# Mutations in a nanobody designed against a DRBM domain-containing protein

The target is a DRBM domain-containing protein from Gymnopus androsaceus JB14.

Target sequence: MAEHPRTALNNWSARTGKNIFYQEQRFGPQHAEVWIVKVYVDGEQYGAGQATRKETAKEAAAIQAVNVLRNYGHQV

Starting nanobody, numbered sequentially along the chain: QVQLVESGGGLVQAGGSLRLSCAASRSDVSISSMGWYRQAPGKQRELVADINSFGSTDYADSVKGRFTIARDNAKNTAYLQMNSLKPEDTAVYYCNAAEKGEPGKELWGQGTQVTVSS

Computed backbone of the complex, before any changes:
């Protein structure tokens, strides 16, 4: 269970020196916007998510990134 | 300079299938992720499907179970298999890609029209 995937990524970044970058894009009018967030680790995309709220999209992207990192044996 | 070349759009009856292709113009460039966005008239642009270099995918809820994204990393090419198409899938579909090492620097295709008739 990834209780706090963004916190997990940030802590892992600090521990390993790997760079985490969140690309946040907004589409549509202010009252009906859609957010797409992509998570990059040292310039490579590890996750993506989409939602009507930025924080929800960011959470989804972070979950995917944590799962990829864990599948490759990292202590995230 | 890298460009994305899209193909495979067109007109199809509801329930039908289409396969979109998107190829980077150079195979010697490292592509981090590839995917498709779509935008219908009067609608917001949305991420339809995305696949990273690790094979992890993200799909819009509206297409899950009907669309499948895949990539051929040796050819820097992505494919979107669209099955069980509905009139609501009618949109311009734009290929999108990101170069490895250039976060936030994205490449976009010119868009291809997909029209699903009743």
């Amino acid at each position: 269970m990834a209780e706090h995937p963004r916190t997990a990524l940030n802590n892992w970044s600090a521990r390993t020196g790997k760079n985490i970058f969140y690309q946040e894009q907004r589409f549509g009018p202010q009252h009906a916007e859609v957010w797409i967030v992509k998570v990059y680790v040292d310039g490579e995309q590890y996750g993506a998510g989409q939602a009507t709220r930025k924080e929800t999209a960011k959470e989804a992207a972070a979950i995917q990134a944590v799962n990829v990192l864990r599948n490759y044996g990292h202590q995230v | 300079q890298v460009q994305l070349v899209e193909s495979g759009g067109g007109l199809v009856q509801a329930g039908g299938s289409l396969r979109l292709s998107c190829a980077a113009s150079r195979s010697d460039v490292s592509i981090s992720s590839m995917g498709w966005y779509r935008q219908a008239p009067g609608k917001q642009r949305e991420l339809v499907a995305d696949i990273n270099s690790f094979g992890s995918t993200d799909y819009a809820d509206s297409v899950k179970g009907r669309f499948t994204i895949a990539r051929d990393n040796a050819k820097n090419t992505a494919y979107l298999q669209m099955n069980s198409l509905k009139p609501e899938d009618t949109a311009v579909y734009y290929c999108n890609a990101a170069e490895k090492g250039e976060p936030g620097k994205e490449l976009w295709g010119q868009g291809t029209q997909v029209t699903v008739s009743s």

Every structure and outcome here comes from a computational prediction, not from an experiment.

## Round 1: E106T

E106T, in CDR3, is predicted to be deleterious, so the starting nanobody remains the working design. The original glutamate forms hydrogen bonds with target Q23 and Q25 and a salt bridge with target K38. Threonine is shorter and uncharged and probably cannot replace that network, although the mutant cannot be placed reliably on the target.

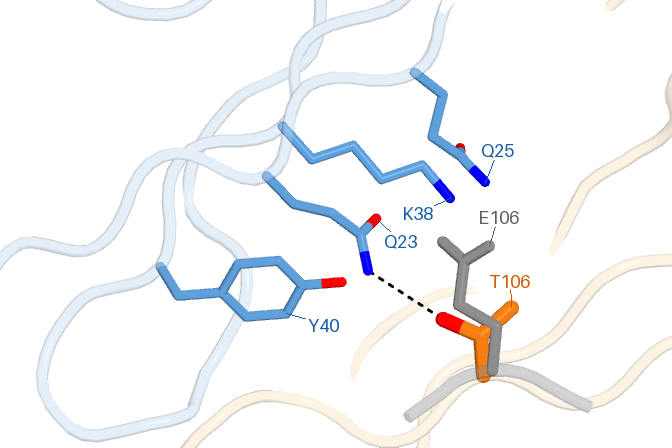
E106T beside target Q23, Q25, K38 and Y40, with the old side chain in gray, the new one in orange and target residues in blue. These views use one predicted model apiece and draw its polar contacts as dashes; the discussion ignores those that don't recur across predictions.

## Round 2: G101A+G104F

With G101A+G104F in CDR3, computed binding goes down. Binder G101 makes a backbone-to-backbone hydrogen bond with target G43, while binder G104 only grazes target F21, Q23 and Y40. Side chains may crowd or stiffen this loop, but the mutant's position is uncertain and neither change is isolated.

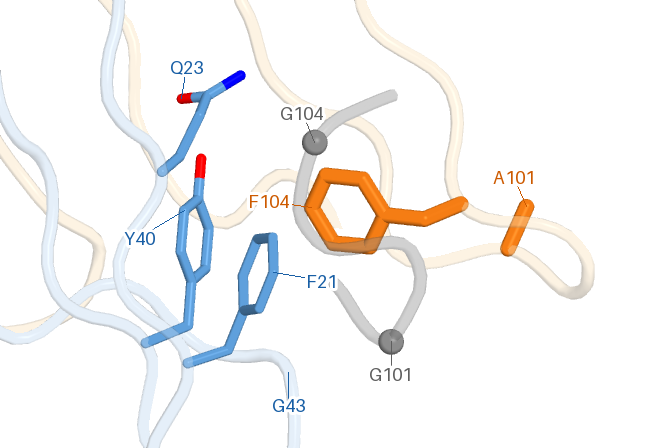
G101A+G104F overlaid on the earlier pose, with target F21, Q23, Y40 and G43.

## Round 3: S32H+F54Y+N96E

S32H+F54Y+N96E, spanning all three CDRs, is predicted to destabilize the complex. In the working design, S32 hydrogen-bonds to the backbone of target Q45, F54 rests against target E44, Y46, V68 and Y72, and N96 hydrogen-bonds to target K38. No dependable structure emerges to show which interaction suffers.

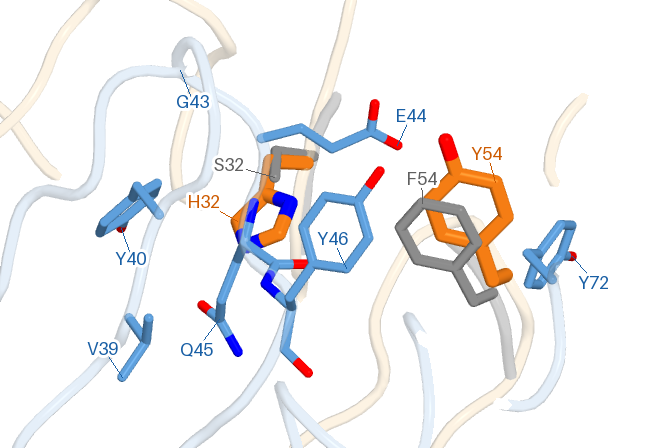
S32H and F54Y superimposed on the earlier pose, near target G43, E44, Q45, Y46 and Y72.

## Round 4: N52L+A98F+G101Q

The N52L+A98F+G101Q mutant is predicted to bind worse. Leucine cannot keep the side-chain hydrogen bond from CDR2 residue N52 to the backbone of target Y46. The CDR3 mutations add bulk where A98 skims target Y40 and G101 bonds to target G43. Any of these could matter, and the new contacts are unresolved.

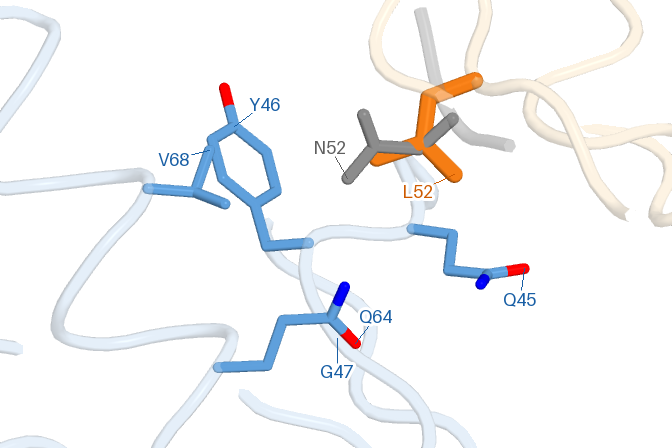
N52L with target Q45, Y46, G47, Q64 and V68.

## Round 5: F54L

On its own, F54L in CDR2 is predicted to be damaging. The phenylalanine covers target Y46, V68 and Y72, a largely hydrophobic patch, along with neighboring E44. Leucine may cover too little of it in this version of the loop, though the mutant has no trustworthy pose to confirm that.

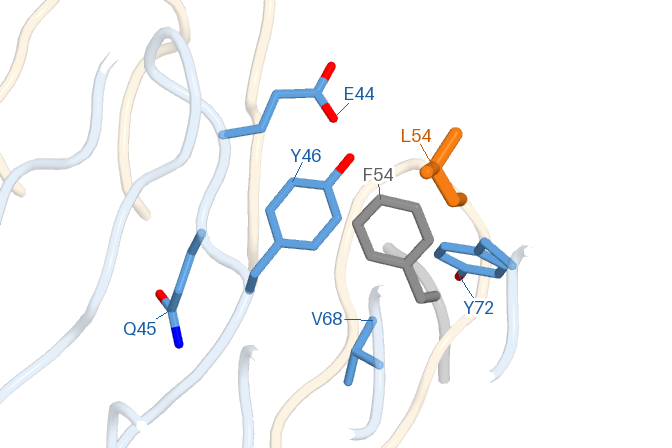
F54L among target E44, Q45, Y46, V68 and Y72.

## Round 6: S56D

S56D, also in CDR2, is predicted to be deleterious. The serine lies against target Q64, and aspartate brings a negative charge to that spot. With the mutant's placement in doubt, the contacts do not explain the loss.

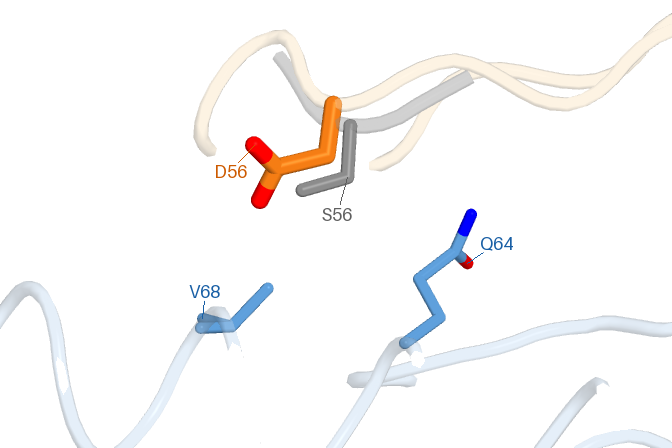
S56D laid over the earlier pose, beside target Q64 and V68.

## Round 7: E99N+G104L

Computed binding goes down with E99N+G104L, leaving the working design unchanged. Both CDR3 residues are peripheral: E99 brushes target G43, and G104 sits at the edge of target F21, Q23 and Y40. Such faint contacts offer no explanation, and the mutant yields no reliable arrangement.

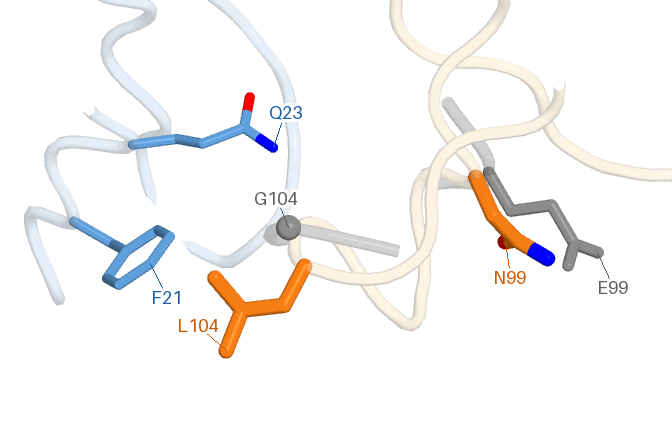
E99N+G104L overlaid on the earlier pose, with target F21 and Q23.

## Round 8: S56D+D58F+E106T

S56D+D58F+E106T is predicted to stabilize the complex greatly, and this mutant becomes the working design. In CDR2, D58 contacts only target A48, whereas F58 spreads over target Q45, Y46, G47, A48 and Q64. The lack of a side chain on target G47 plausibly leaves room for a flat ring. Binder D56 now meets target V68 and Y72 and hydrogen-bonds to the tyrosine, while binder T106 hardly reaches target Q23.

Elsewhere, framework Y37 and Q44 gain hydrogen bonds to target Q25 and the G28 backbone, respectively, and binder S32, F54 and K100 give up some contact. Because S56D and E106T are each predicted to be deleterious alone, D58F is the likely driver, but it is not isolated and the mutations may depend on one another.

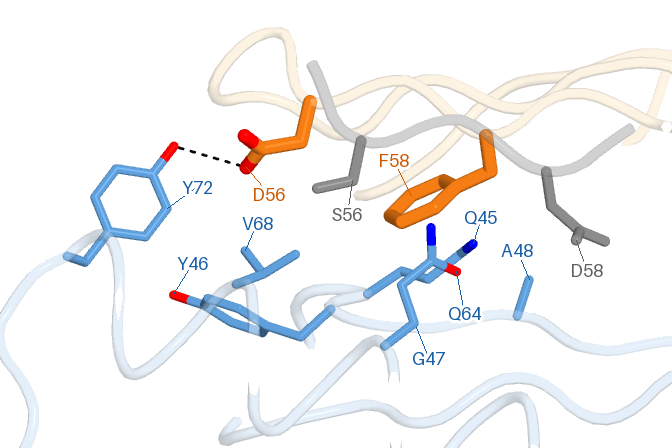
S56D and D58F with target Q45, Y46, G47, A48, Q64, V68 and Y72.

## Round 9: T57M+G104D

T57M+G104D is predicted to be beneficial, and both mutations are carried forward. In CDR3, D104 leans on target F21, which the glycine only grazes. In CDR2, T57 has a marginal contact with target Q64, and M57 has no consistent partner. These small changes neither explain the gain nor show which mutation supplies it.

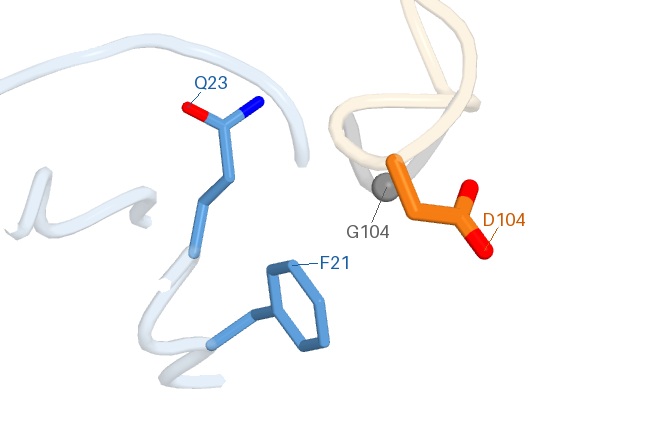
G104D next to target F21 and Q23.

## Round 10: F58L

Computed binding goes down sharply with F58L, so the phenylalanine stays. Leucine leaves target Q45, Y46, G47 and Q64 for A48 and G49. Binder S33 and Y37 also lose their hydrogen bonds to target Y40 and K38, although some starting contacts return elsewhere. Hydrophobicity alone seems insufficient, and the broad aromatic face probably helps seat the whole nanobody.

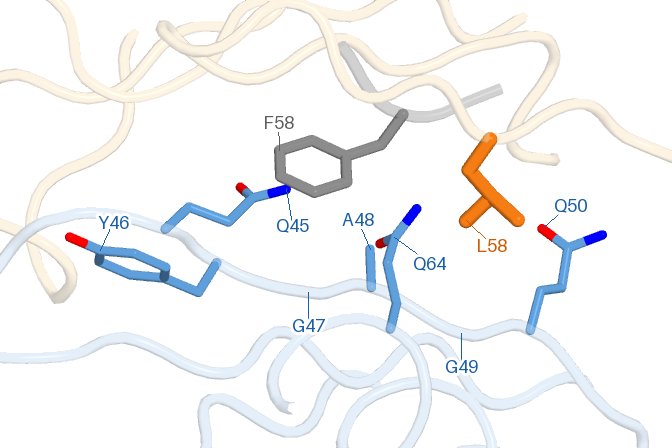
F58L against target Q45 through Q50, and Q64.

## Round 11: F54L+A98R

F54L+A98R is predicted to be advantageous and joins the working design. In CDR3, R98 reaches target Q23 and Y40 and hydrogen-bonds to the tyrosine, which alanine scarcely meets. Binder L54 keeps target E44 and trades Y46 for Y72. Binder N52 also settles against target E44, while binder P103 loses its contacts with target Q23 and Y40.

Arginine's reach may account for the gain, given the outcome of F54L in round 5. However, CDR2 has since changed, and leucine may suit its new surroundings.

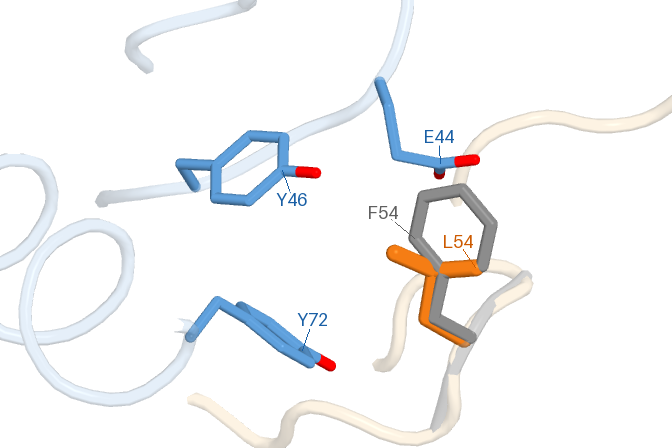
F54L beside target E44, Y46 and Y72.

## Round 12: S32H+P103F

S32H+P103F is predicted to be severely damaging and is not retained. In CDR1, S32 fits against target E44 and hydrogen-bonds to the G43 backbone, while P103 in CDR3 rests on target F21. Histidine may be too large, or CDR3 may need proline's rigidity. Without a credible mutant pose, these possibilities remain open.

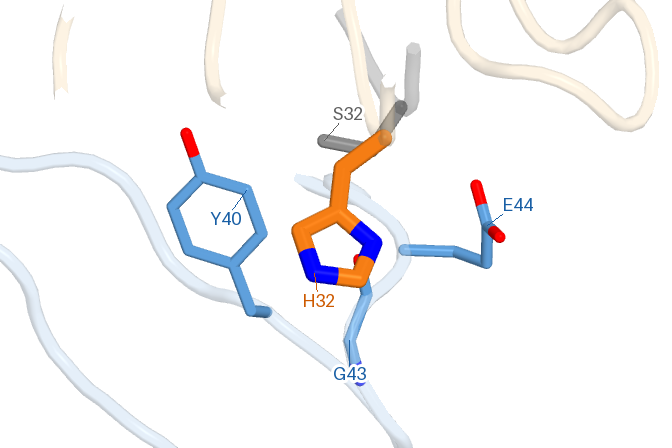
S32H near target Y40, G43 and E44.

## Round 13: D104G

Computed binding goes up with D104G, and the restored glycine is kept. By now the aspartate only brushes target F21, and glycine makes no lasting contact, so the contacts do not account for the gain. Loop flexibility may play a part. The result hints that T57M supplies the benefit in round 9, although the backgrounds differ.

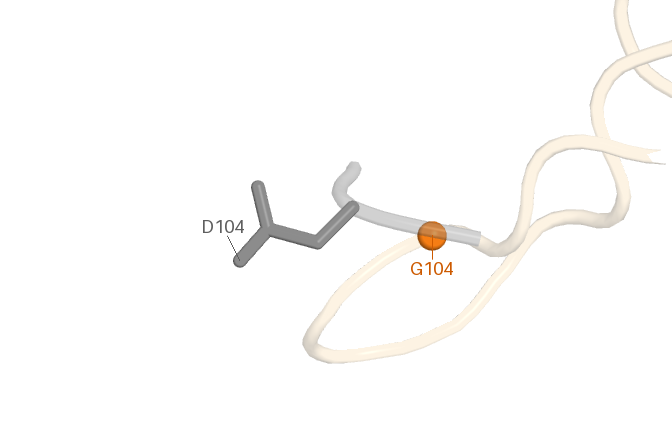
D104G with the old binder laid onto the new pose and no target residue near enough to draw.

## Round 14: L54F+D56S+T106E

The reversion L54F+D56S+T106E is predicted to bind far worse and is discarded. Binder S56 lies against target V68 and lacks the aspartate's hydrogen bond to target Y72. Yet binder F54 adds contact with target Y46 and V68, and binder E106 regains a hydrogen bond to target Q25.

Farther away, binder S33 loses its hydrogen bond to target Y40, and binder Y37 and D50 sit less closely against target K38 and Q45. The losses may outweigh the local gains, but no single reversion can be blamed. Since F58 is still present, its benefit appears to depend on the accompanying residues.

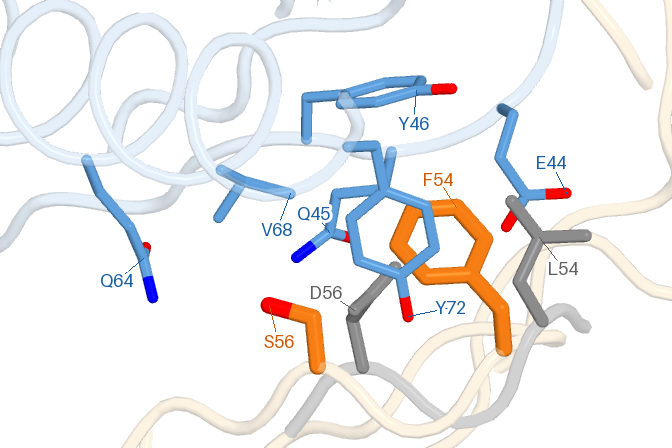
L54F and D56S with target E44, Q45, Y46, Q64, V68 and Y72.

## Round 15: N52Q+R98Q

N52Q+R98Q is predicted to destabilize the complex markedly, and the working design stands. Binder N52 touches target E44 and hydrogen-bonds to the Q45 backbone, while binder R98 lies along target Y40. Glutamine might overshoot at 52 or lack reach and charge at 98, but the mutant cannot be positioned with confidence.

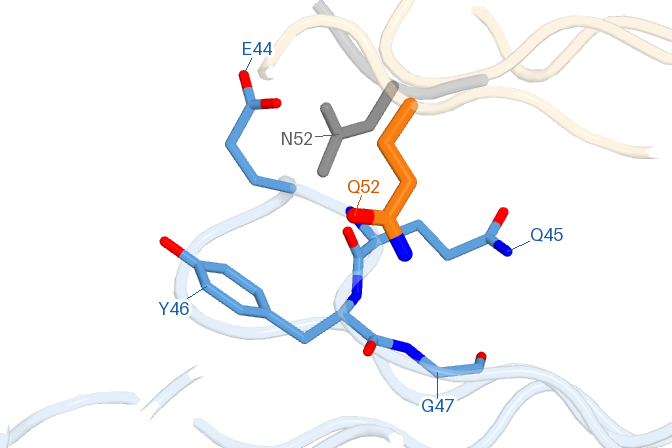
N52Q alongside target E44, Q45, Y46 and G47.

## Round 16: S32G

S32G in CDR1 is predicted to be deleterious, so serine is retained. Serine hydrogen-bonds to the backbone of target G43 and nestles against E44, whereas glycine only skims both. The missing hydroxyl is a likely cause.

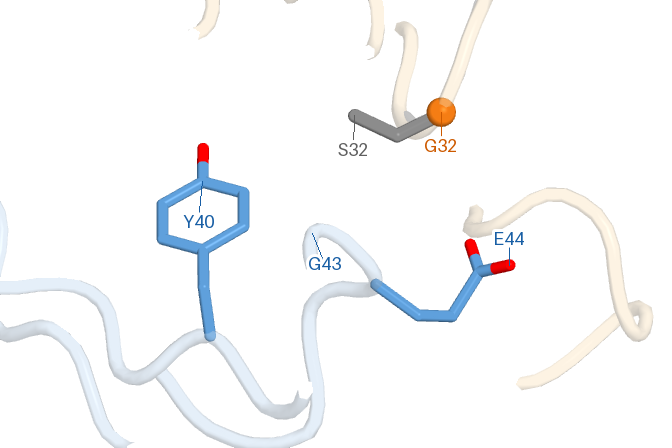
S32G near target Y40, G43 and E44.

## The resulting design and what the target favors

The best design is that of round 13, carrying F54L+S56D+T57M+D58F+A98R+E106T. It is predicted to bind far better than the starting nanobody.

Final sequence: QVQLVESGGGLVQAGGSLRLSCAASRSDVSISSMGWYRQAPGKQRELVADINSLGDMFYADSVKGRFTIARDNAKNTAYLQMNSLKPEDTAVYYCNAREKGEPGKTLWGQGTQVTVSS

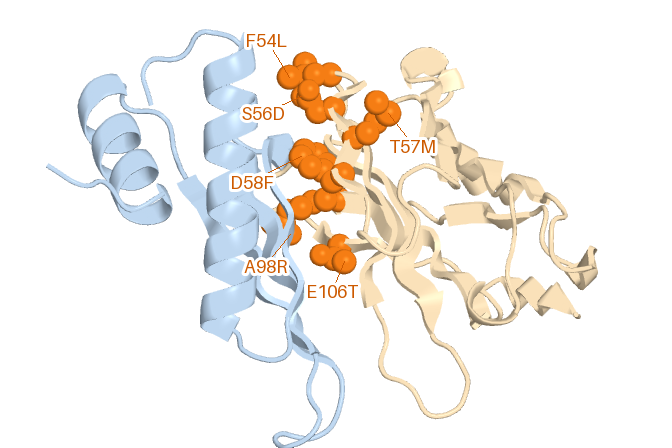
The final complex, with the target in pale blue, the binder in pale orange and side chains that differ from the start as orange spheres.

The predictions favor a binder that covers the target's strands with both loops and framework. The clearest preference is for an aromatic ring at binder position 58, over target Q45 to G47 and Q64. Alongside it, they favor the combination of leucine at 54 and aspartate at 56, both reaching the target helix at Y72, with threonine at 106. A small hydroxyl side chain suits position 32. A short amide at 52 and arginine at 98, against target Y40, are supported only by combined mutations, as is methionine at 57, which has no steady target contact.

Unmutated binder residues carry much of the remaining modelled interface. Y37, R45, L47 and W108 together cover target F27 and I36, S33 hydrogen-bonds to target Y40 and Q45, and D50 and K100 form salt bridges with target K38 and E44, respectively.

The predictions disfavor leucine at 58, glycine at 32 and, less certainly, added bulk at 32, 101, 103 and 104. They also argue against dismissing a mutation after one test, since F54L, S56D and E106T are each predicted to be deleterious in the starting nanobody, yet all belong to the most favored design.